Researcher: The target is a glycosyl transferase from Eubacteriales, possibly just one domain of it.

Target sequence: MQIKLFHKSQKELANAINTVIDQYYNDEIDEVVLKRLIFSLVKNNESKVFKDKNFTTIIKQRCGKRRLELLEKIIINEDRRCDQ

Starting nanobody: EVQLQASGGGLVQAGGSLRLSCAASGRTSSLRVAAWFRQAPGKEREFVTAILLSGSATSYTDSVKGRFTISRDNAKNTVYLEMNSLKPEDTAVYYCATSTSALAIVRGPNGPSVYWGQGTQVTVSS

Predicted complex (target, then binder):
């Protein structure tokens, strides 16, 4: 799976995030690929994802509640173990 | 430019409870994630739990799930660890950490944007 890693706008970034999440929901990619792609998008565009402590308004509005909850879980890595 | 003060450790009997606090000072507005780690004698420092400061999304290591709860109070710039049903195996020095990058601690705690508190000792006797 290849994606554009850097996005000029929060709108383009939100669309890229949504595309990856929707591919996961449609069984086009698995959880490992989902996590890798989301980490790369957030890492390379962190200032468009967050303003201070919060998600930016555009990310919140365009991703919607369901995708945003999954995004948060991926970012915090709910299944993280101390030896990884 | 960020300093962390961990407190609340002590000696407690097995089955008991403790609440740890980690107060942040300095430039705290851009902090995005906080976490607790612990280090038992003769062991490497290990991840315990983390929280996104934007909300309530959390992560826990398996051995503390259901017994420990991380929480935050952004108005006080403080993160808490409520530890219940403590076991002798929980004996360790507990360290809090925070970062301006939401991914830094989760993907690896050794980046330049990670700030560490001094540890607080938790000792659980049988």
């Amino acid at each position: 799976m290849q994606i554009k890693l850097f996005h000029k706008s929060q709108k383009e970034l939100a669309n890229a995030i949504n595309t990856v999440i929707d591919q996961y929901y449609n069984d086009e990619i698995d959880e490992v690929v989902l996590k890798r792609l989301i980490f790369s998008l957030v890492k390379n565009n962190e200032s468009k994802v967050f303003k201070d402590k919060n998600f930016t308004t555009i990310i919140k509005q365009r991703c919607g509640k369901r995708r945003l909850e999954l995004l948060e879980k991926i970012i915090i890595n709910e299944d993280r173990r101390c030896d990884q | 430019e960020v300093q962390l003060q961990a407190s609340g450790g002590g000696l407690v009997q097995a089955g008991g409870s403790l609440r740890l606090s980690c107060a942040a000072s300095g430039r705290t507005s851009s902090l995005r994630v906080a976490a607790w780690f612990r280090q038992a004698p003769g062991k490497e420092r290990e991840f315990v739990t983390a929280i996104l400061l934007s909300g309530s999304a959390t992560s826990y290591t398996d051995s503390v799930k259901g017994r420990f709860t991380i929480s935050r109070d952004n108005a006080k710039n403080t993160v808490y660890l409520e530890m219940n049903s403590l076991k002798p195996e929980d004996t360790a020095v507990y360290y809090c950490a925070t970062s301006t990058s939401a991914l830094a601690i989760v993907r690896g705690p050794n980046g330049p944007s990670v700030y560490w508190g001094q540890g607080t000792q938790v000792t659980v006797s049988s």

Modeller: The structures and binding outcomes here are all predictions, with no measured affinities behind them.

Researcher: The first round is S59R in the nanobody's CDR2, numbering sequentially along each chain. What happens?

Modeller: Predicted binding is about the same, so the baseline stays. Serine lies against the target's I76 and E78. Arginine keeps I76 and hydrogen-bonds to the E78 backbone, while binder S54 gains hydrogen bonds to target K53 and E72. These extra bonds bring no evident advantage.

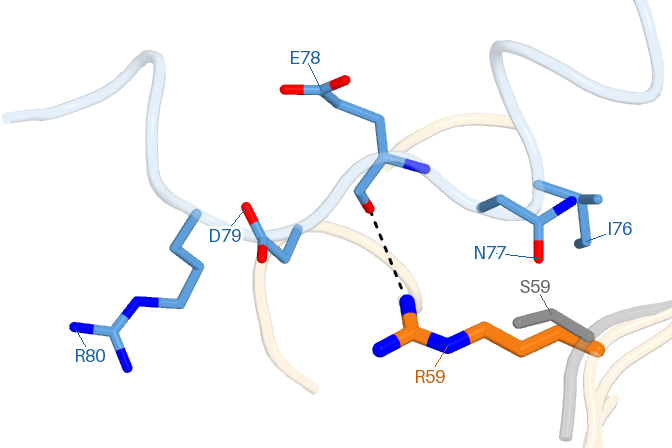
S59R near target I76, N77 and E78, with the old side chain gray, the new one orange and target residues blue. These views use one predicted model apiece and draw its polar contacts as dashes; the discussion ignores those that don't recur across predictions.

Researcher: What about L52N, also in CDR2?

Modeller: It is expected to be a much weaker binder. Leucine nestles against the target's E72, I75 and I76, whereas the asparagine variant has no reliable placement. A polar amide probably makes a poor partner for the two isoleucines.

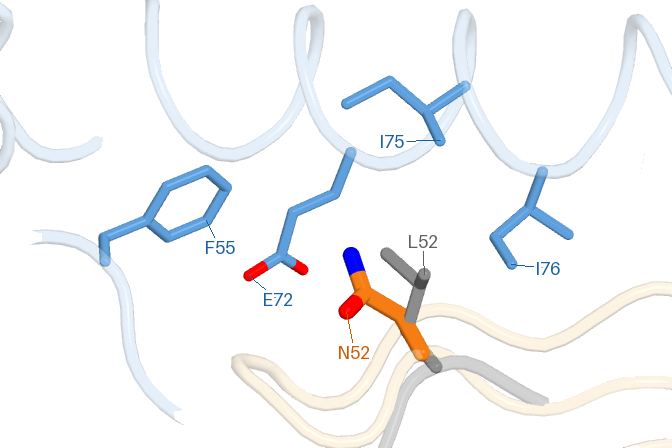
L52N with target F55, E72, I75 and I76.

Researcher: And S54A, in the same loop?

Modeller: That is predicted to strengthen binding, and it becomes the baseline. Serine only grazes the target, but alanine settles against its F50, N54 and F55. Binder L52 also reaches F50, and the backbones of binder S56 and A57 hydrogen-bond to target E72. Losing the hydroxyl may let the loop sit more snugly beside the aromatic rings.

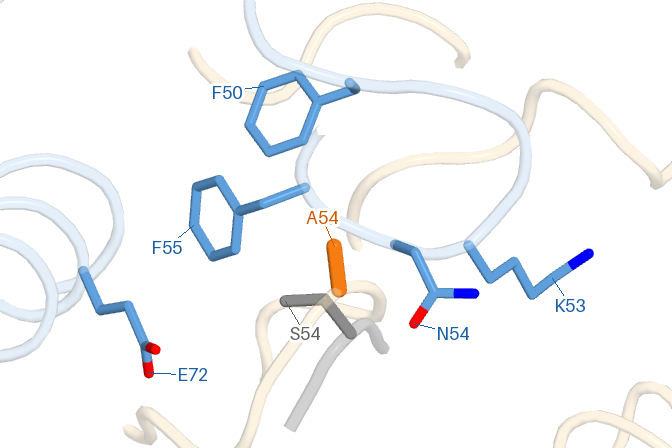
S54A among target F50, K53, N54, F55 and E72.

Researcher: How does S29N in CDR1 fare?

Modeller: The prediction hardly moves, and S29 stays. Both side chains merely brush the target's D52 and K53, so this position seems peripheral.

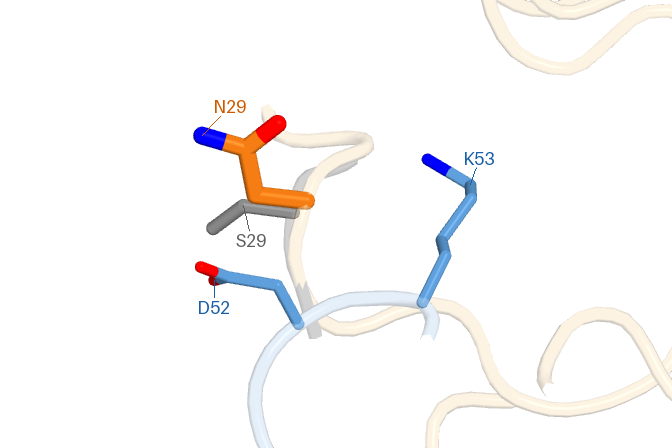
S29N beside target D52 and K53.

Researcher: Back in CDR2, what does A54R do?

Modeller: It is predicted to weaken binding sharply. Alanine's fit against target F50, N54 and F55 gives way to a complex that cannot be modelled with confidence. A spot that suits a methyl group probably cannot accommodate a long, charged chain.

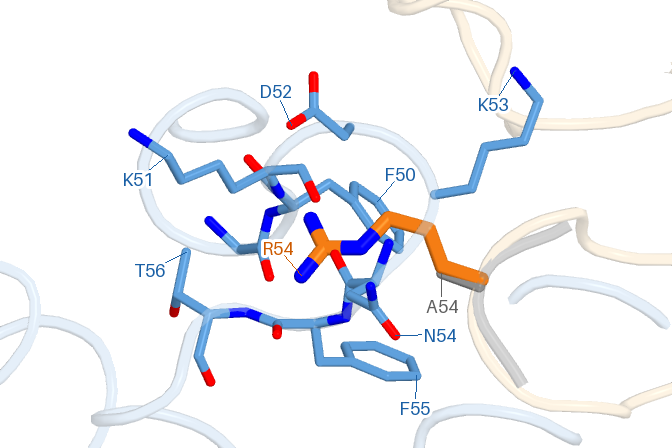
A54R laid onto the earlier design's pose, near target F50, N54 and F55.

Researcher: And arginine two positions earlier, L52R?

Modeller: This variant is expected to be a far weaker binder. The baseline's leucine touches target F50, F55, E72 and I75, and with arginine no dependable pose emerges. Although E72 offers an opposite charge, the surroundings are mostly nonpolar. Together with L52N, this suggests the position needs a hydrophobic side chain.

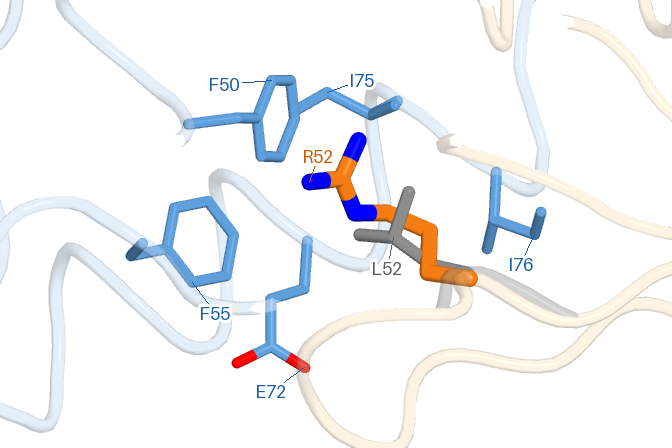
L52R laid onto the earlier design's pose, with target F50, F55, E72, I75 and I76.

Researcher: What comes of R32V in CDR1?

Modeller: The mutation is predicted to weaken binding, so it is dropped. Arginine rests on the target's F50 and hydrogen-bonds to its D52 backbone. Valine keeps F50 but cannot make that bond, and binder L103 loses target I75. Either loss could contribute, and this round cannot separate them.

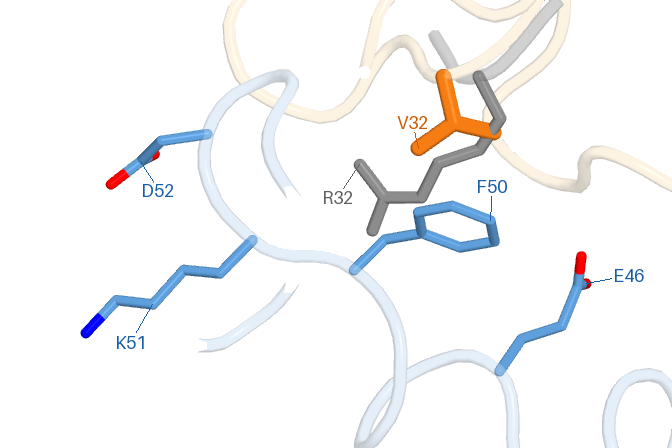
R32V near target E46, F50, K51 and D52.

Researcher: How about I51V in CDR2?

Modeller: Binding is predicted to stay much as it is, and so the baseline keeps isoleucine. Either residue makes only glancing contact with target I76, so removing a methyl group probably costs the interface little.

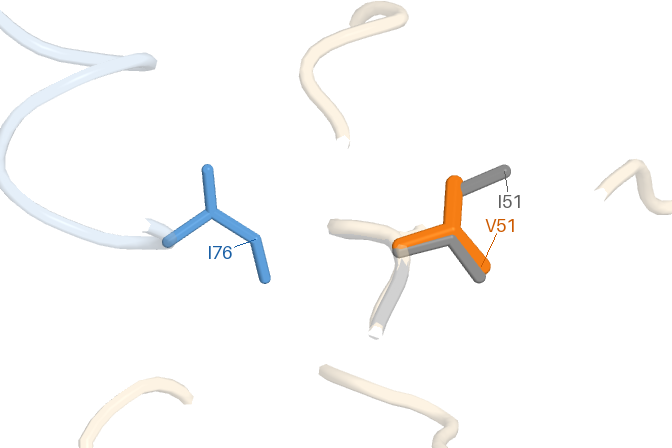
I51V beside target I76.

Researcher: What does L53P do in that loop?

Modeller: A much weaker binder is expected. Leucine leans on the target's K53, while the proline variant finds no convincing pose. Proline restricts the backbone and lacks an amide hydrogen, so it may distort the loop that carries binder L52 and A54.

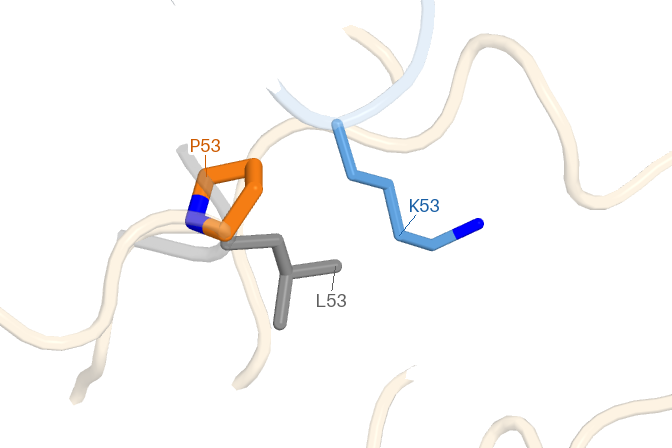
L53P laid onto the earlier design's pose, next to target K53.

Researcher: Further along CDR2, what about A57I?

Modeller: It is predicted to weaken binding substantially. Alanine sits against target E72 and I76, with a backbone hydrogen bond to E72. Isoleucine touches E72 and K73 instead, and both that bond and the one from binder S56 disappear. The branched side chain probably holds the loop's backbone away from the glutamate.

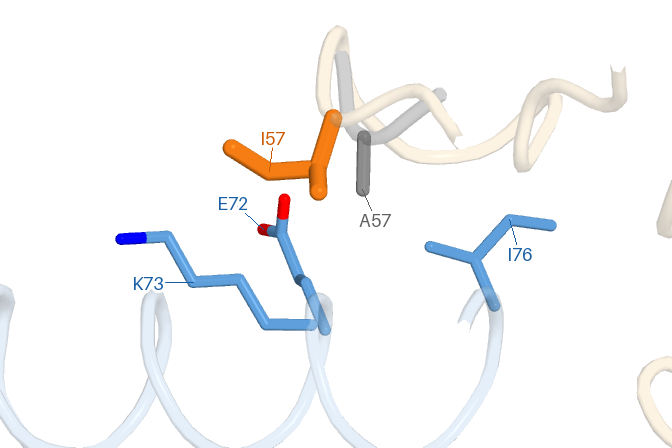
A57I with target E72, K73 and I76.

Researcher: And A54P?

Modeller: That is expected to be a weaker binder than the baseline. Proline retains target F50 and N54 but exchanges F55 for K53. Binder L52 loses F50, although V106 in CDR3 picks up target R80. The ring seems to fit less well than alanine, perhaps by shifting the loop on the aromatic patch.

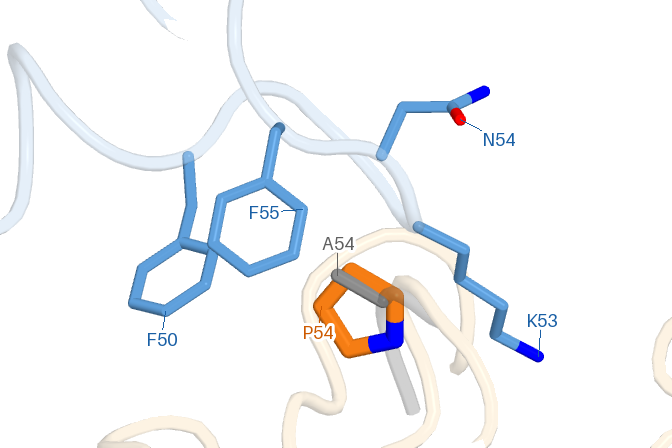
A54P among target F50, K53, N54 and F55.

Researcher: What happens with L53W?

Modeller: Tryptophan is predicted to strengthen binding, and it joins A54 in the baseline. Like leucine, it lies against target K53, and its broad ring may cover more of the lysine or attract its charge. Elsewhere, binder L52 trades target F50 for I76, binder V106 loses I76, and binder R107 reaches target Q84. With those shifts, the cause remains uncertain.

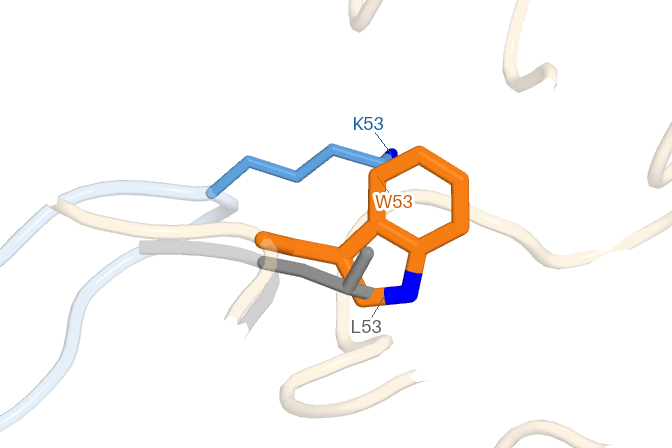
L53W beside target K53.

Researcher: Moving to CDR3, how does A102Q compare?

Modeller: The expectation is a weaker binder. Alanine touches target F50 and its backbone hydrogen-bonds to target E46, whereas glutamine contacts I75 instead. Binder S101 also loses its bond to E46, T28 its bond to target K53, and L103 its contact with I75. The longer side chain appears to unseat CDR3.

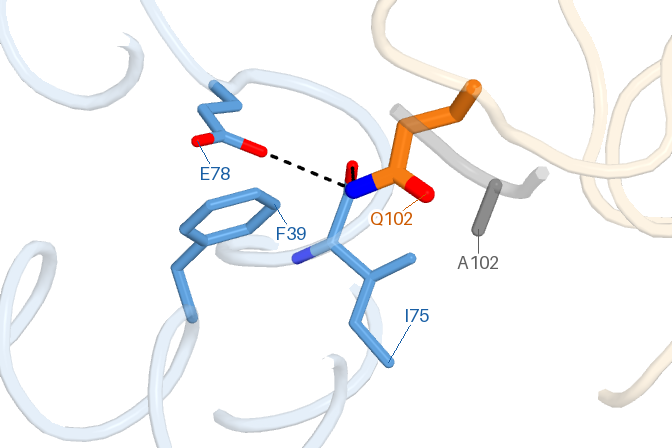
A102Q with the old binder laid onto the new pose, showing target F39, I75 and E78.

Researcher: And R32N in CDR1?

Modeller: Predicted binding is essentially unchanged, so arginine stays. Asparagine keeps target F50 and gives up the bond to D52. Binder V106 gains target I76 and N77, while R107 loses target F39 and Q84. The D52 bond therefore looks dispensable, and its loss alone is unlikely to explain valine's result, though the baseline has since changed.

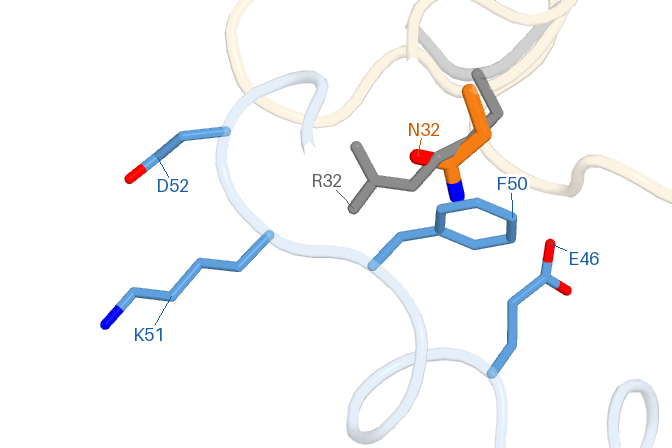
R32N near target E46, F50, K51 and D52.

Researcher: What about A50G, at the start of CDR2?

Modeller: It makes little predicted difference and is not kept. Alanine contacts target I76, which glycine scarcely reaches. Binder A57 also loses I76, and R107 loses target Q84. These contacts seem to contribute only modestly.

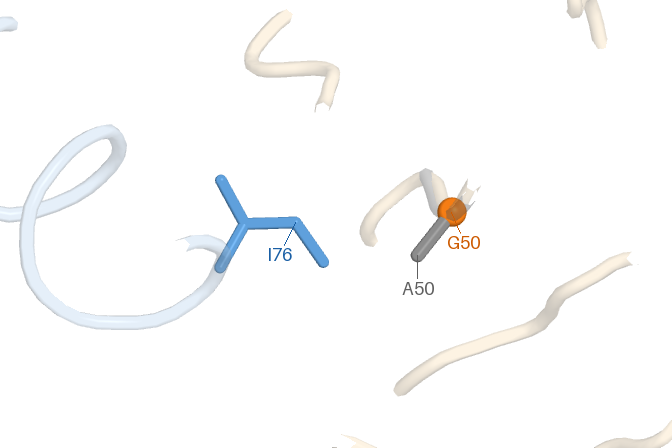
A50G next to target I76.

Researcher: What does A54S do, restoring the original residue?

Modeller: It is predicted to weaken binding greatly. Serine keeps target N54 and forms a backbone-to-backbone hydrogen bond with target K53, but leaves F50 and F55. Binder S56 and A57 lose their bonds to E72, and A57 loses I76, while V106 gains target N77. This largely mirrors S54A, supporting the idea that alanine seats the whole loop.

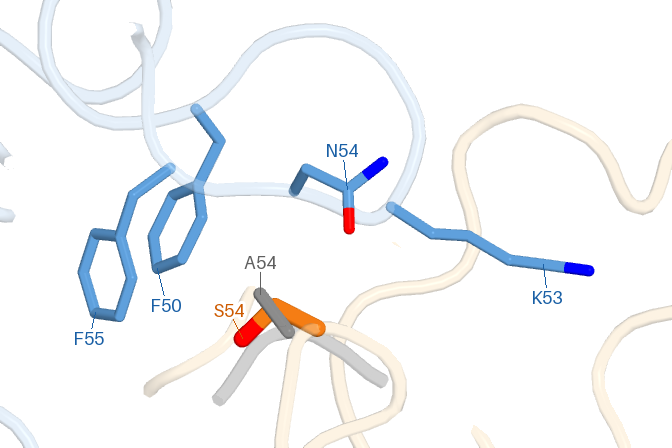
A54S with target F50, K53, N54 and F55.

Researcher: And V106K in CDR3?

Modeller: This is expected to be a stronger binder, and it becomes the baseline. Valine touches target E78 and R80, whereas lysine lies against target N77, and binder R107 loses Q84. A flexible, charged side chain may suit this polar stretch, but no salt bridge appears and the contacts do not clearly explain the gain.

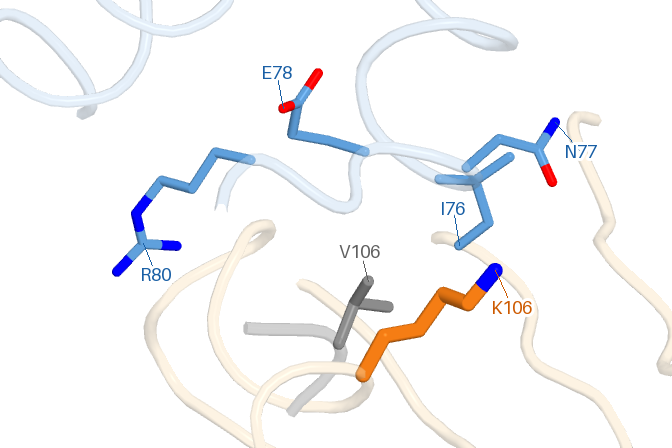
V106K near target I76, N77, E78 and R80.

Researcher: Which design comes out best overall?

Modeller: The one carrying L53W, A54 in place of S54, and V106K. It is expected to be a much stronger binder than the starting nanobody, although confidence in its modelled interface is only moderate.

Final sequence: EVQLQASGGGLVQAGGSLRLSCAASGRTSSLRVAAWFRQAPGKEREFVTAILWAGSATSYTDSVKGRFTISRDNAKNTVYLEMNSLKPEDTAVYYCATSTSALAIKRGPNGPSVYWGQGTQVTVSS

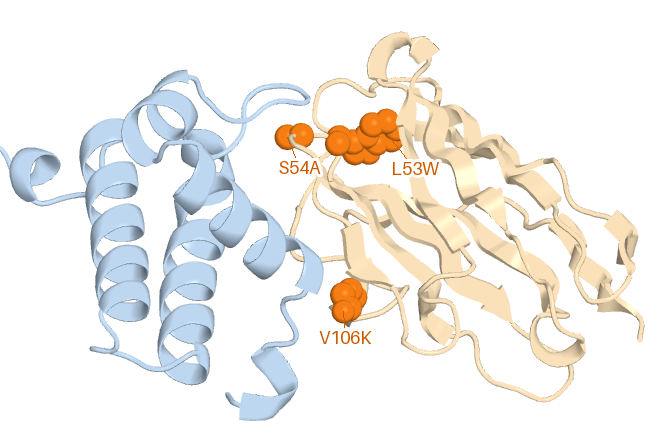
The final complex, with the target pale blue, the binder pale orange and side chains that differ from the start as orange spheres.

Researcher: So what does this target want from a binder?

Modeller: The predictions favor a close-fitting CDR2 over the target's F50, F55, E72, I75 and I76. That means hydrophobic leucine at binder position 52, alanine at 54 beside the phenylalanines, and a small residue at 57, so the backbone of 56 and 57 can bond to E72. At 53, the large aromatic tryptophan is preferred against target K53.

In CDR3, they favor small alanine at 102, which bonds to target E46 alongside S101, and lysine over valine at 106. Binder L103 covers target F39, V42, K43 and I75, though no mutation tests it directly. Binder positions 29, 50, 51 and 59 tolerate the substitutions tried, and 32 accepts asparagine but fares worse with valine.

The predictions argue against polar or charged residues at 52, proline at 53 or 54, serine or arginine at 54, and added bulk at 57 or 102. Extra hydrogen bonds alone do not guarantee stronger predicted binding, and keeping the loops seated appears to matter more.